Engineer: The surface this nanobody covers is a mostly helical patch, with a short loop, on a Type VI secretion protein from Burkholderiaceae.

The target sequence is MEVALMRTFVAGVALFVLSQAVAAAHSASMVEQQALLKRWALSRCLGKVYADAAVKRDAEATASIYLEAGIVPADAYSAVDQLATDYANRHYTGSIDSSFGTKKCIDLFDGKPLDHLTKRLVNPPRLRR

The starting binder is QVQLVESGGGLVQAGGSLRLSCAASGSTSDTLTTGWYRQAPGKQRELVATILLSGFTIYADSVKGRFTISRDNAKNTVYLQMNSLKPEDTAVYYCRHTTFVGGSLKYYWGQGTQVTVSS

Predicted structure:
């Protein structure tokens, strides 16, 4: 009785600890997936705001790296690209002769709209993955 | 539209080699990446290797040093050379193209090819 109870208690604690480790790894994975998606958005934006073909190719290659590292469904990227396009098409003015393309893409990356969108996209309803 | 046909699967003993081919037809000019995925019975589909348009390659840790992805643009074909095969590599292997056109990202999958590694 006591030996069987101790074995059962130890086995139960080991299963609980393993369950906690899996949950923590899952949450860290979702944070990583959001970061990948935000970097993808930034890279897409940079590819839109510059005219130089070599710079555009570099930004697009960078975006592809973040795409392939991610596990989100393909339809998630359309919403993110639309938001990146909206920022890239903004009209910024200032005292210097610049379109401020880099600033637009930094504002996208640091902005709440992208943060909220990407957080929702990496954590969808369970039955609709 | 892109159509993909995998070939080169089969039965091989552990330590052996196979080369998978993914032949693409249709409108391939919008392809950003081509990758190999595998699914073993009762497991989720997982990335094996991918090659970007730039030629940059990504491998799963479990296959690094054993598998090599390559592309022949003249034949619109991507290859997966699989060396030092293990029973754990037994799965259906799928080719995937990723395209991005008109603000829409799409995945195109092949039918899959069976790889069986016997001990």

What holds them together?

Analyst: The structures here are models, and every binding outcome is predicted from them rather than measured. Numbering runs sequentially along each chain, with no antibody scheme. The binder's Thr33 and Thr50 hydrogen-bond to the target's Glu68, and its Arg96 adds a salt bridge. Its CDR2 loop rests against target Ser64 and Ile65, while CDR3 reaches Trp40, Leu67 and residues from Val72 to Asp81.

Engineer: Does threonine 50 to lysine, in CDR2, improve predicted binding?

Analyst: No, a regression. Thr50 hydrogen-bonds to the target's Glu68, whereas the lysine variant has no reliable pose. Its charge suits glutamate, but the long side chain probably lacks room. The starting design remains the running best.

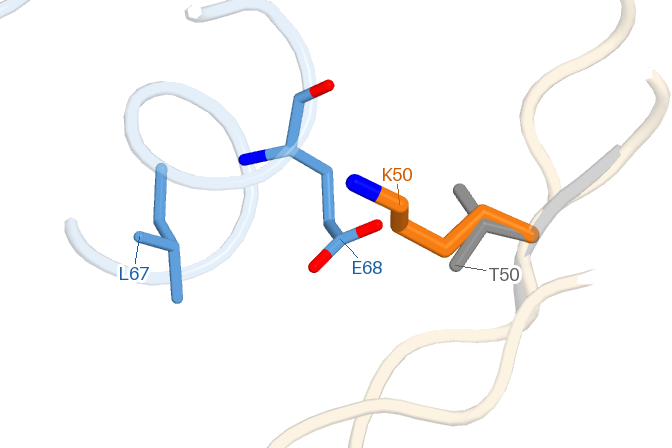
Threonine 50 to lysine, overlaid on the earlier pose near Leu67 and Glu68, with the old side chain gray, the new one orange and target residues blue. Only one of the repeated predictions is pictured each time, with dashes for its possible hydrogen bonds; the discussion ignores those that don't recur across predictions.

Engineer: Is the binder improved by valine 101 to isoleucine with leucine 105 to tyrosine, both in CDR3?

Analyst: It appears not; predicted binding worsens, so both are dropped. Val101 has no stable contact, while Leu105 lies against the target's Leu67, Ala74 and Tyr77. The variant cannot be placed confidently. A hydroxyl may suit that nonpolar patch poorly, though either edit could be responsible.

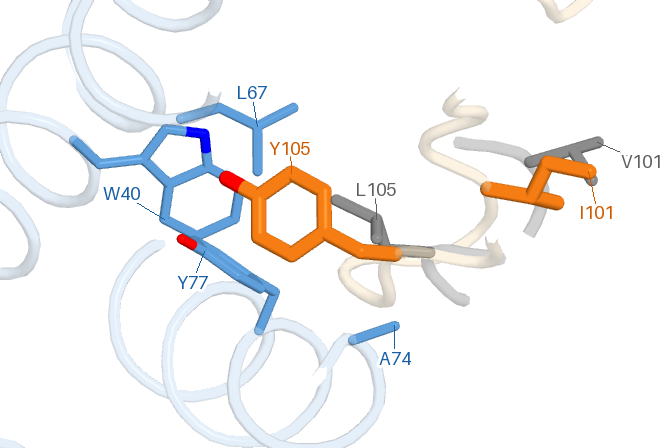
Leucine 105 to tyrosine and valine 101 to isoleucine, overlaid on the earlier pose with target Trp40, Leu67, Ala74 and Tyr77.

Engineer: Tighter or looser binding after threonine 50 to serine?

Analyst: Tighter, by prediction, making this the running best. Serine keeps the hydrogen bond and close contact with target Glu68, and the binder's Phe100 gains contact with target Arg44. Shedding a methyl group may ease crowding while preserving the useful hydroxyl.

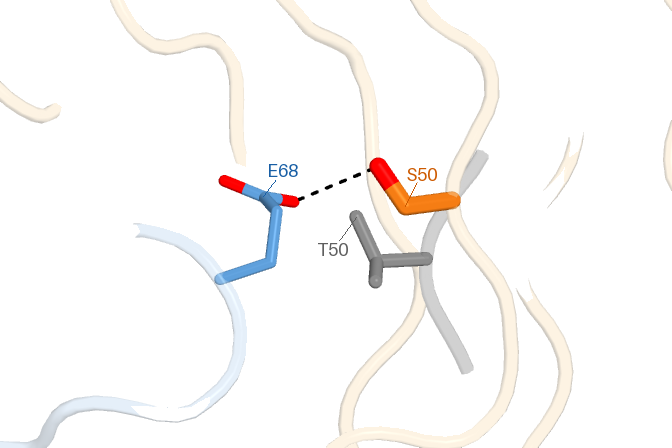
Threonine 50 to serine beside target Glu68.

Engineer: Does glycine 35 to glutamine in CDR1, with phenylalanine 100 to leucine in CDR3, enhance affinity over the running best?

Analyst: No, predicted affinity is greatly diminished, and neither edit stays. Gly35 only grazes the target's Glu68, and Phe100 leans on its Arg44 and Asp81. No dependable pose emerges afterward. Glutamine may crowd the glutamate, or the lost ring may matter.

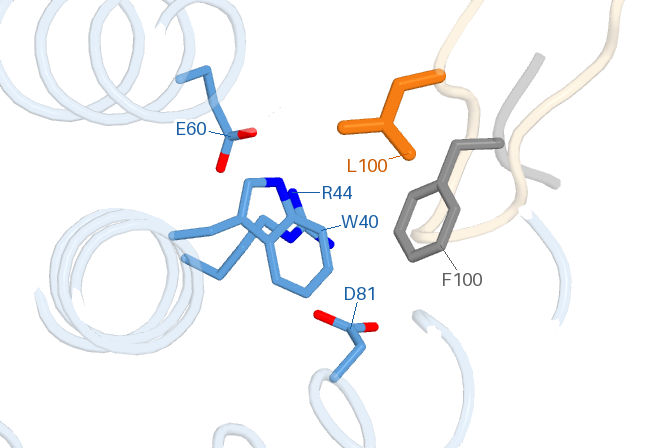
Phenylalanine 100 to leucine with target Trp40, Arg44, Glu60 and Asp81.

Engineer: Are leucine 105 to phenylalanine and tyrosine 107 to phenylalanine, together in CDR3, an upgrade or a downgrade?

Analyst: A predicted upgrade, and both enter the running best. Phe105 keeps target Leu67 and Tyr77, trades Ala74 for Trp40 and Asp81, and makes a backbone hydrogen bond to Ser78. Phe107 gives up tyrosine's hydrogen bond to the Val72 backbone, but adds Leu67, Pro73 and Tyr77 to its Ala74 contact. The binder's Phe100 loses Arg44 and Asp81, and its Gly103 loses a bond to Ser78. Broader nonpolar coverage plausibly outweighs those losses, with credit belonging to the pair.

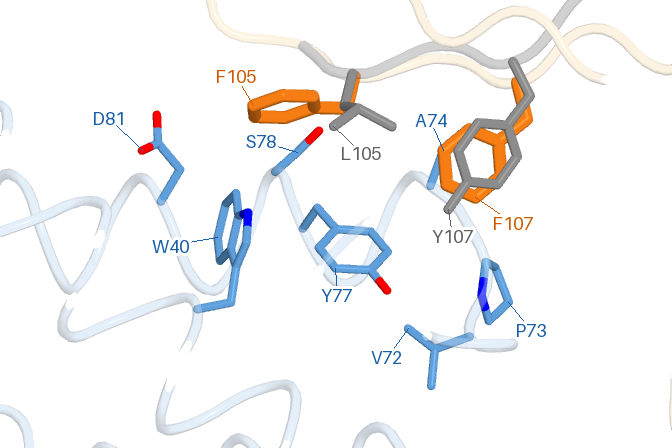
Leucine 105 to phenylalanine and tyrosine 107 to phenylalanine with target Trp40, Pro73, Ala74, Tyr77 and Asp81.

Engineer: Does leucine 52 to tyrosine, in CDR2, represent an improvement?

Analyst: No, a predicted regression, so leucine stays. It nestles against the target's Ala61 and Ser64, while tyrosine finds no lasting contact. The longer, rigid ring presumably fits these small residues less well.

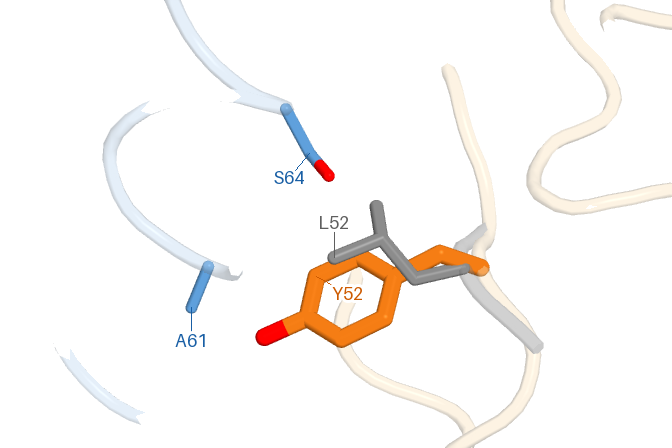
Leucine 52 to tyrosine near target Ala61 and Ser64.

Engineer: Is the binder improved by glycine 35 to asparagine with phenylalanine 105 to leucine?

Analyst: It appears not; predicted binding worsens sharply, and both are discarded. Gly35 brushes target Glu68 and Phe105 spans Trp40 to Asp81, but the variant has no trustworthy pose. Since earlier designs accommodate Leu105, I suspect the added side chain at 35, without proof.

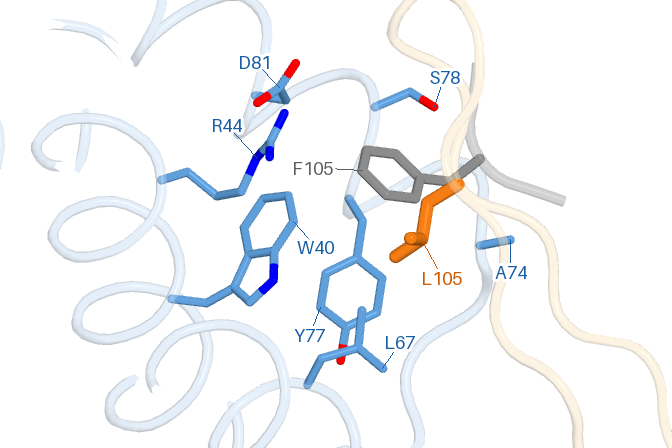
Phenylalanine 105 to leucine with target Trp40, Leu67, Tyr77 and Asp81.

Engineer: Tighter or looser after threonine 98 to tyrosine, in CDR3?

Analyst: Much looser in the prediction, so it is not kept. Thr98 sits against the target's Leu67, and with tyrosine the model settles on no clear pose. The space probably cannot hold a large ring.

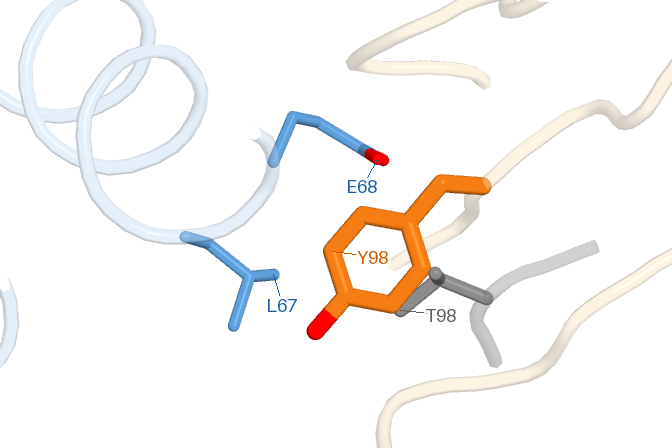
Threonine 98 to tyrosine near target Leu67 and Glu68.

Engineer: Does threonine 33 to glycine in CDR1, with threonine 98 to serine, enhance affinity?

Analyst: Yes, predicted affinity is enhanced, and this becomes the running best. Gly33 surrenders threonine's hydrogen bond to target Glu68, while Ser98 forms one in place of its Leu67 contact. The binder's Leu52 exchanges Ala61 for Glu68, and its Arg96 gains hydrogen bonds to the backbone of target Leu67 and Gly70. Smaller residues may let the binder seat more closely, though neither edit is tested alone.

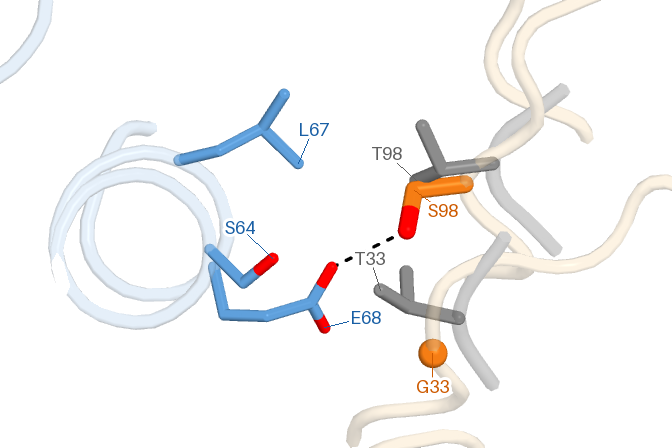
Threonine 98 to serine and threonine 33 to glycine with target Ser64, Leu67 and Glu68.

Engineer: Is glycine 33 to leucine, with serine 104 to asparagine in CDR3, an upgrade or a downgrade?

Analyst: A large predicted downgrade, and neither is retained. Gly33 skims the target's Glu68 and Ser104 its Ser78; afterward, the pose is too uncertain to read. Leucine may overfill the space beside the glutamate, but asparagine could contribute.

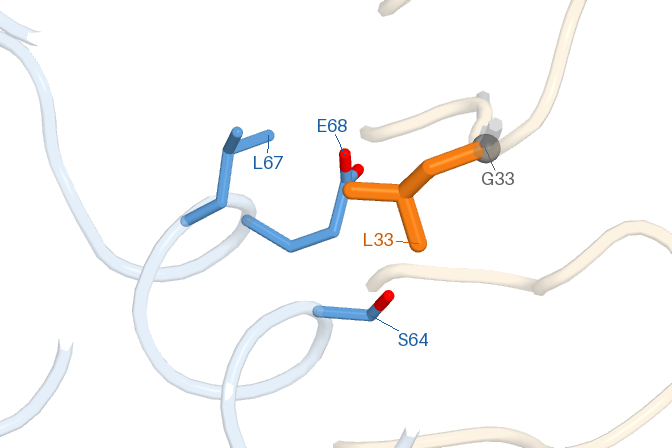
Glycine 33 to leucine, overlaid on the earlier pose with target Ser64, Leu67 and Glu68.

Engineer: Does serine 104 to arginine improve binding?

Analyst: No; predicted binding is neither better nor worse, so serine stays. Both residues make only glancing contact with target Ser78, and arginine also brushes Asp75. The position seems to lie at the rim, with room to spare.

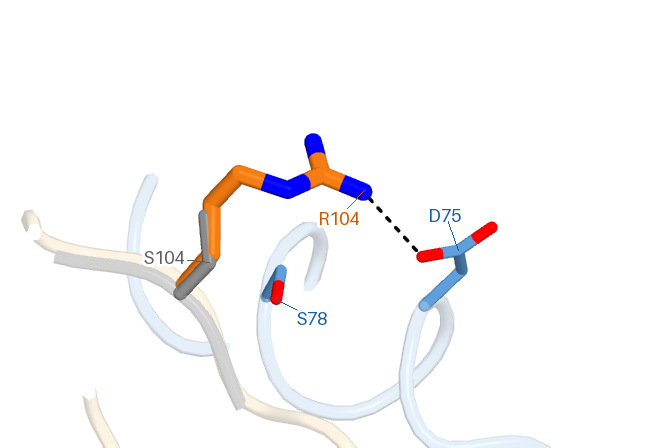
Serine 104 to arginine near target Asp75 and Ser78.

Engineer: Is the binder improved by threonine 31 to isoleucine in CDR1 with phenylalanine 56 to tyrosine in CDR2?

Analyst: It appears not; the prediction hardly changes, and the running best stands. Neither residue at 31 engages the target consistently, and either ring at 56 rests on target Ile65.

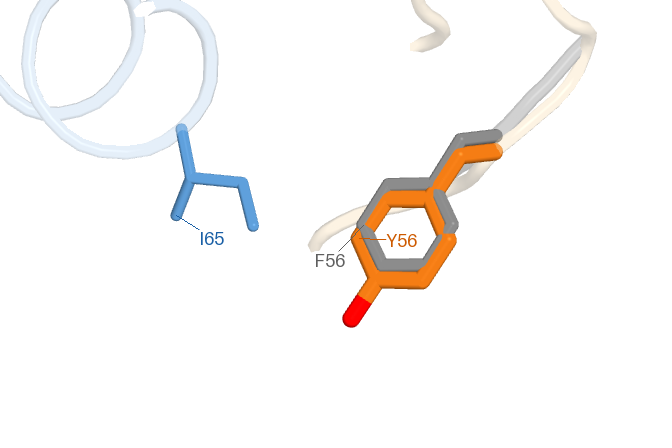
Phenylalanine 56 to tyrosine beside target Ile65.

Engineer: Tighter or looser after threonine 99 to glutamine, in CDR3, with serine 104 to arginine?

Analyst: Neither, really, in the model, so neither is adopted. Position 99 has no persistent target contact before or after, and Arg104 merely grazes target Ser78, as serine does.

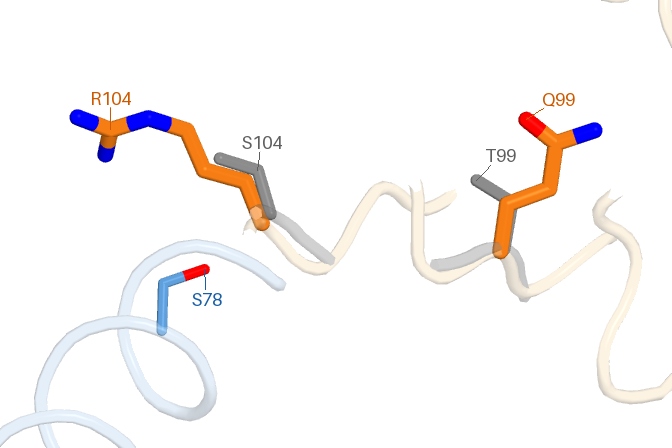
Serine 104 to arginine and threonine 99 to glutamine, with target Ser78.

Engineer: Does glycine 33 to aspartate with phenylalanine 56 to arginine enhance affinity?

Analyst: No, predicted affinity falls steeply, and both are set aside. Gly33 borders target Glu68 and Phe56 covers Ile65, but the variant yields no convincing pose. Aspartate could repel the glutamate, and arginine puts a charge against a nonpolar partner. Either might explain it.

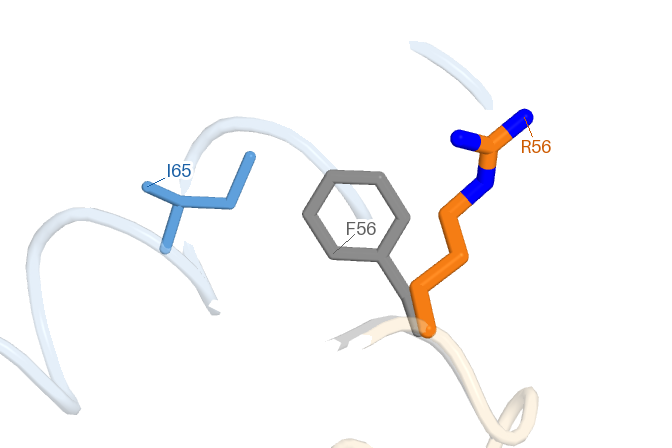
Phenylalanine 56 to arginine, overlaid on the earlier pose beside target Ile65.

Engineer: Is threonine 34 to serine in CDR1, with serine 104 to arginine, an upgrade or a downgrade?

Analyst: Neither; a sideways move in the prediction, leaving the running best unchanged. Position 34 stays at the fringe of target Glu68. Arg104 now forms a salt bridge with target Asp75, while the binder's framework Leu47 loses contact with Glu68. A salt bridge at the rim may add little because water competes for both charges.

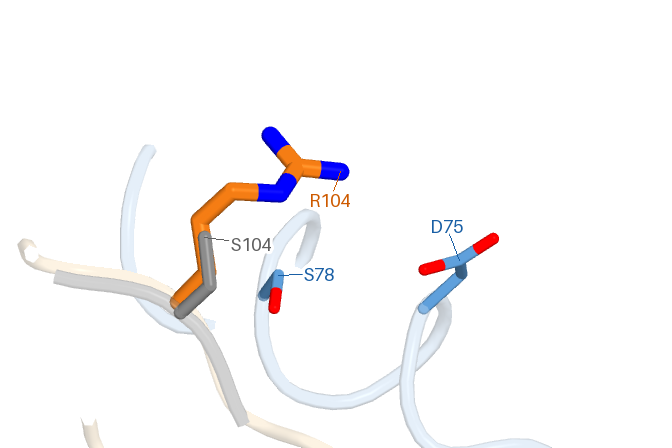
Serine 104 to arginine with target Asp75 and Ser78.

Engineer: Does phenylalanine 56 to tyrosine improve binding on its own?

Analyst: No; predicted binding is about the same, and phenylalanine stays. The ring still meets target Ile65, and the hydroxyl finds no evident partner.

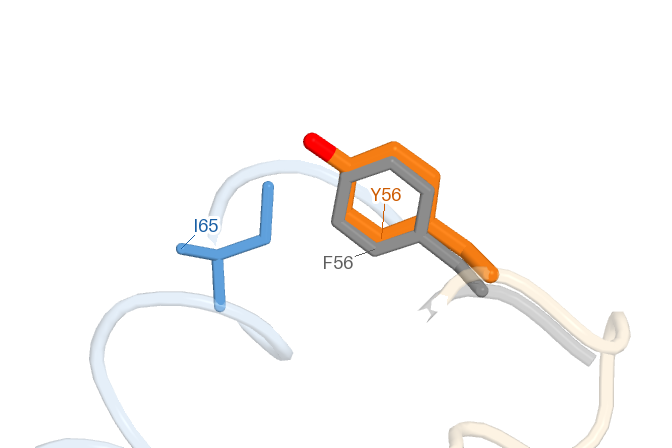
Phenylalanine 56 to tyrosine next to target Ile65.

Engineer: Is the binder improved by threonine 34 to lysine with phenylalanine 107 to methionine?

Analyst: It appears not; predicted binding worsens, so both are dropped. Lys34, like threonine, scarcely reaches target Glu68. Met107 keeps Leu67, Ala74 and Tyr77 but loses Pro73. A flat ring may cover the proline better, although lysine could share the blame.

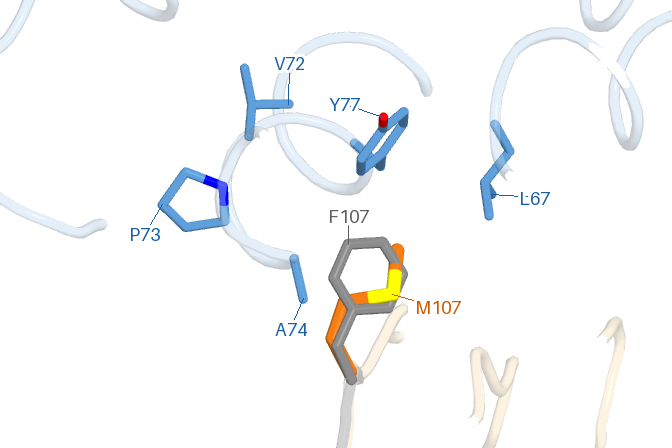
Phenylalanine 107 to methionine with target Leu67, Pro73, Ala74 and Tyr77.

Engineer: Tighter or looser after glycine 35 to asparagine with isoleucine 58 to phenylalanine, in CDR2?

Analyst: Far looser, as modelled, and neither stays. Gly35 lies at the edge of target Glu68, Ile58 fits against Ile65 and Glu68, and the variant has no credible pose. Every design that enlarges Gly35 fares much worse, suggesting crowding, but each carries another edit.

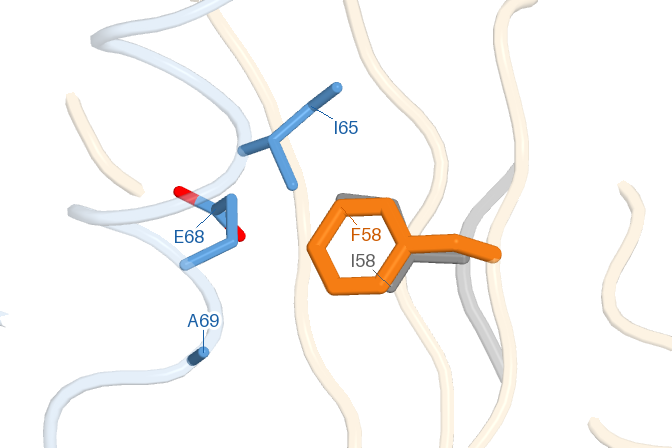
Isoleucine 58 to phenylalanine, overlaid on the earlier pose with target Ile65, Glu68 and Ala69.

Engineer: Which design comes out best overall?

Analyst: The one combining Gly33, Ser50, Ser98, Phe105 and Phe107. It is predicted to bind far better than the start, with a confidently modelled interface.

Its sequence is QVQLVESGGGLVQAGGSLRLSCAASGSTSDTLGTGWYRQAPGKQRELVASILLSGFTIYADSVKGRFTISRDNAKNTVYLQMNSLKPEDTAVYYCRHSTFVGGSFKFYWGQGTQVTVSS

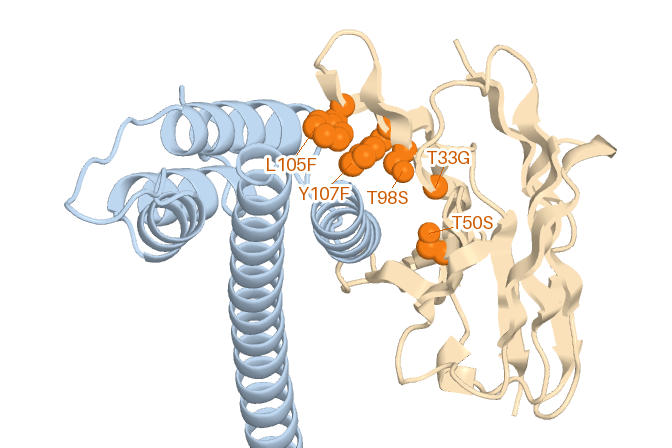
The final complex, with the target pale blue, the binder pale orange and side chains that differ from the start as orange spheres.

Engineer: What does this target want from a binder?

Analyst: The predictions favor a snug polar pocket around the target's Glu68. The binder's Ser50 and Ser98 supply small hydrogen-bond donors, Arg96 supplies the salt bridge, and glycines at 33 and 35 appear to leave room. In the framework, Tyr37 bonds to the Glu68 backbone, Leu47 meets Glu68 and Ala69, and Gln44 reaches target Ser29 and Ile71.

Around that pocket, they favor nonpolar surfaces. Binder Phe105 and Phe107 cover target Trp40, Leu67, Pro73, Ala74 and Tyr77. Leu52 lies against target Ser64, while Ile58 and either phenylalanine or tyrosine at 56 meet Ile65.

They disfavor lysine at binder position 50 and tyrosine at 52 or 98. Paired edits also argue, less firmly, against bulk at 33 or 35, negative charge at 33, and losing the rings at 56, 105 or 107. The edits at 31 and 99, and arginine at 104, bring no predicted gain, even when that arginine forms a salt bridge.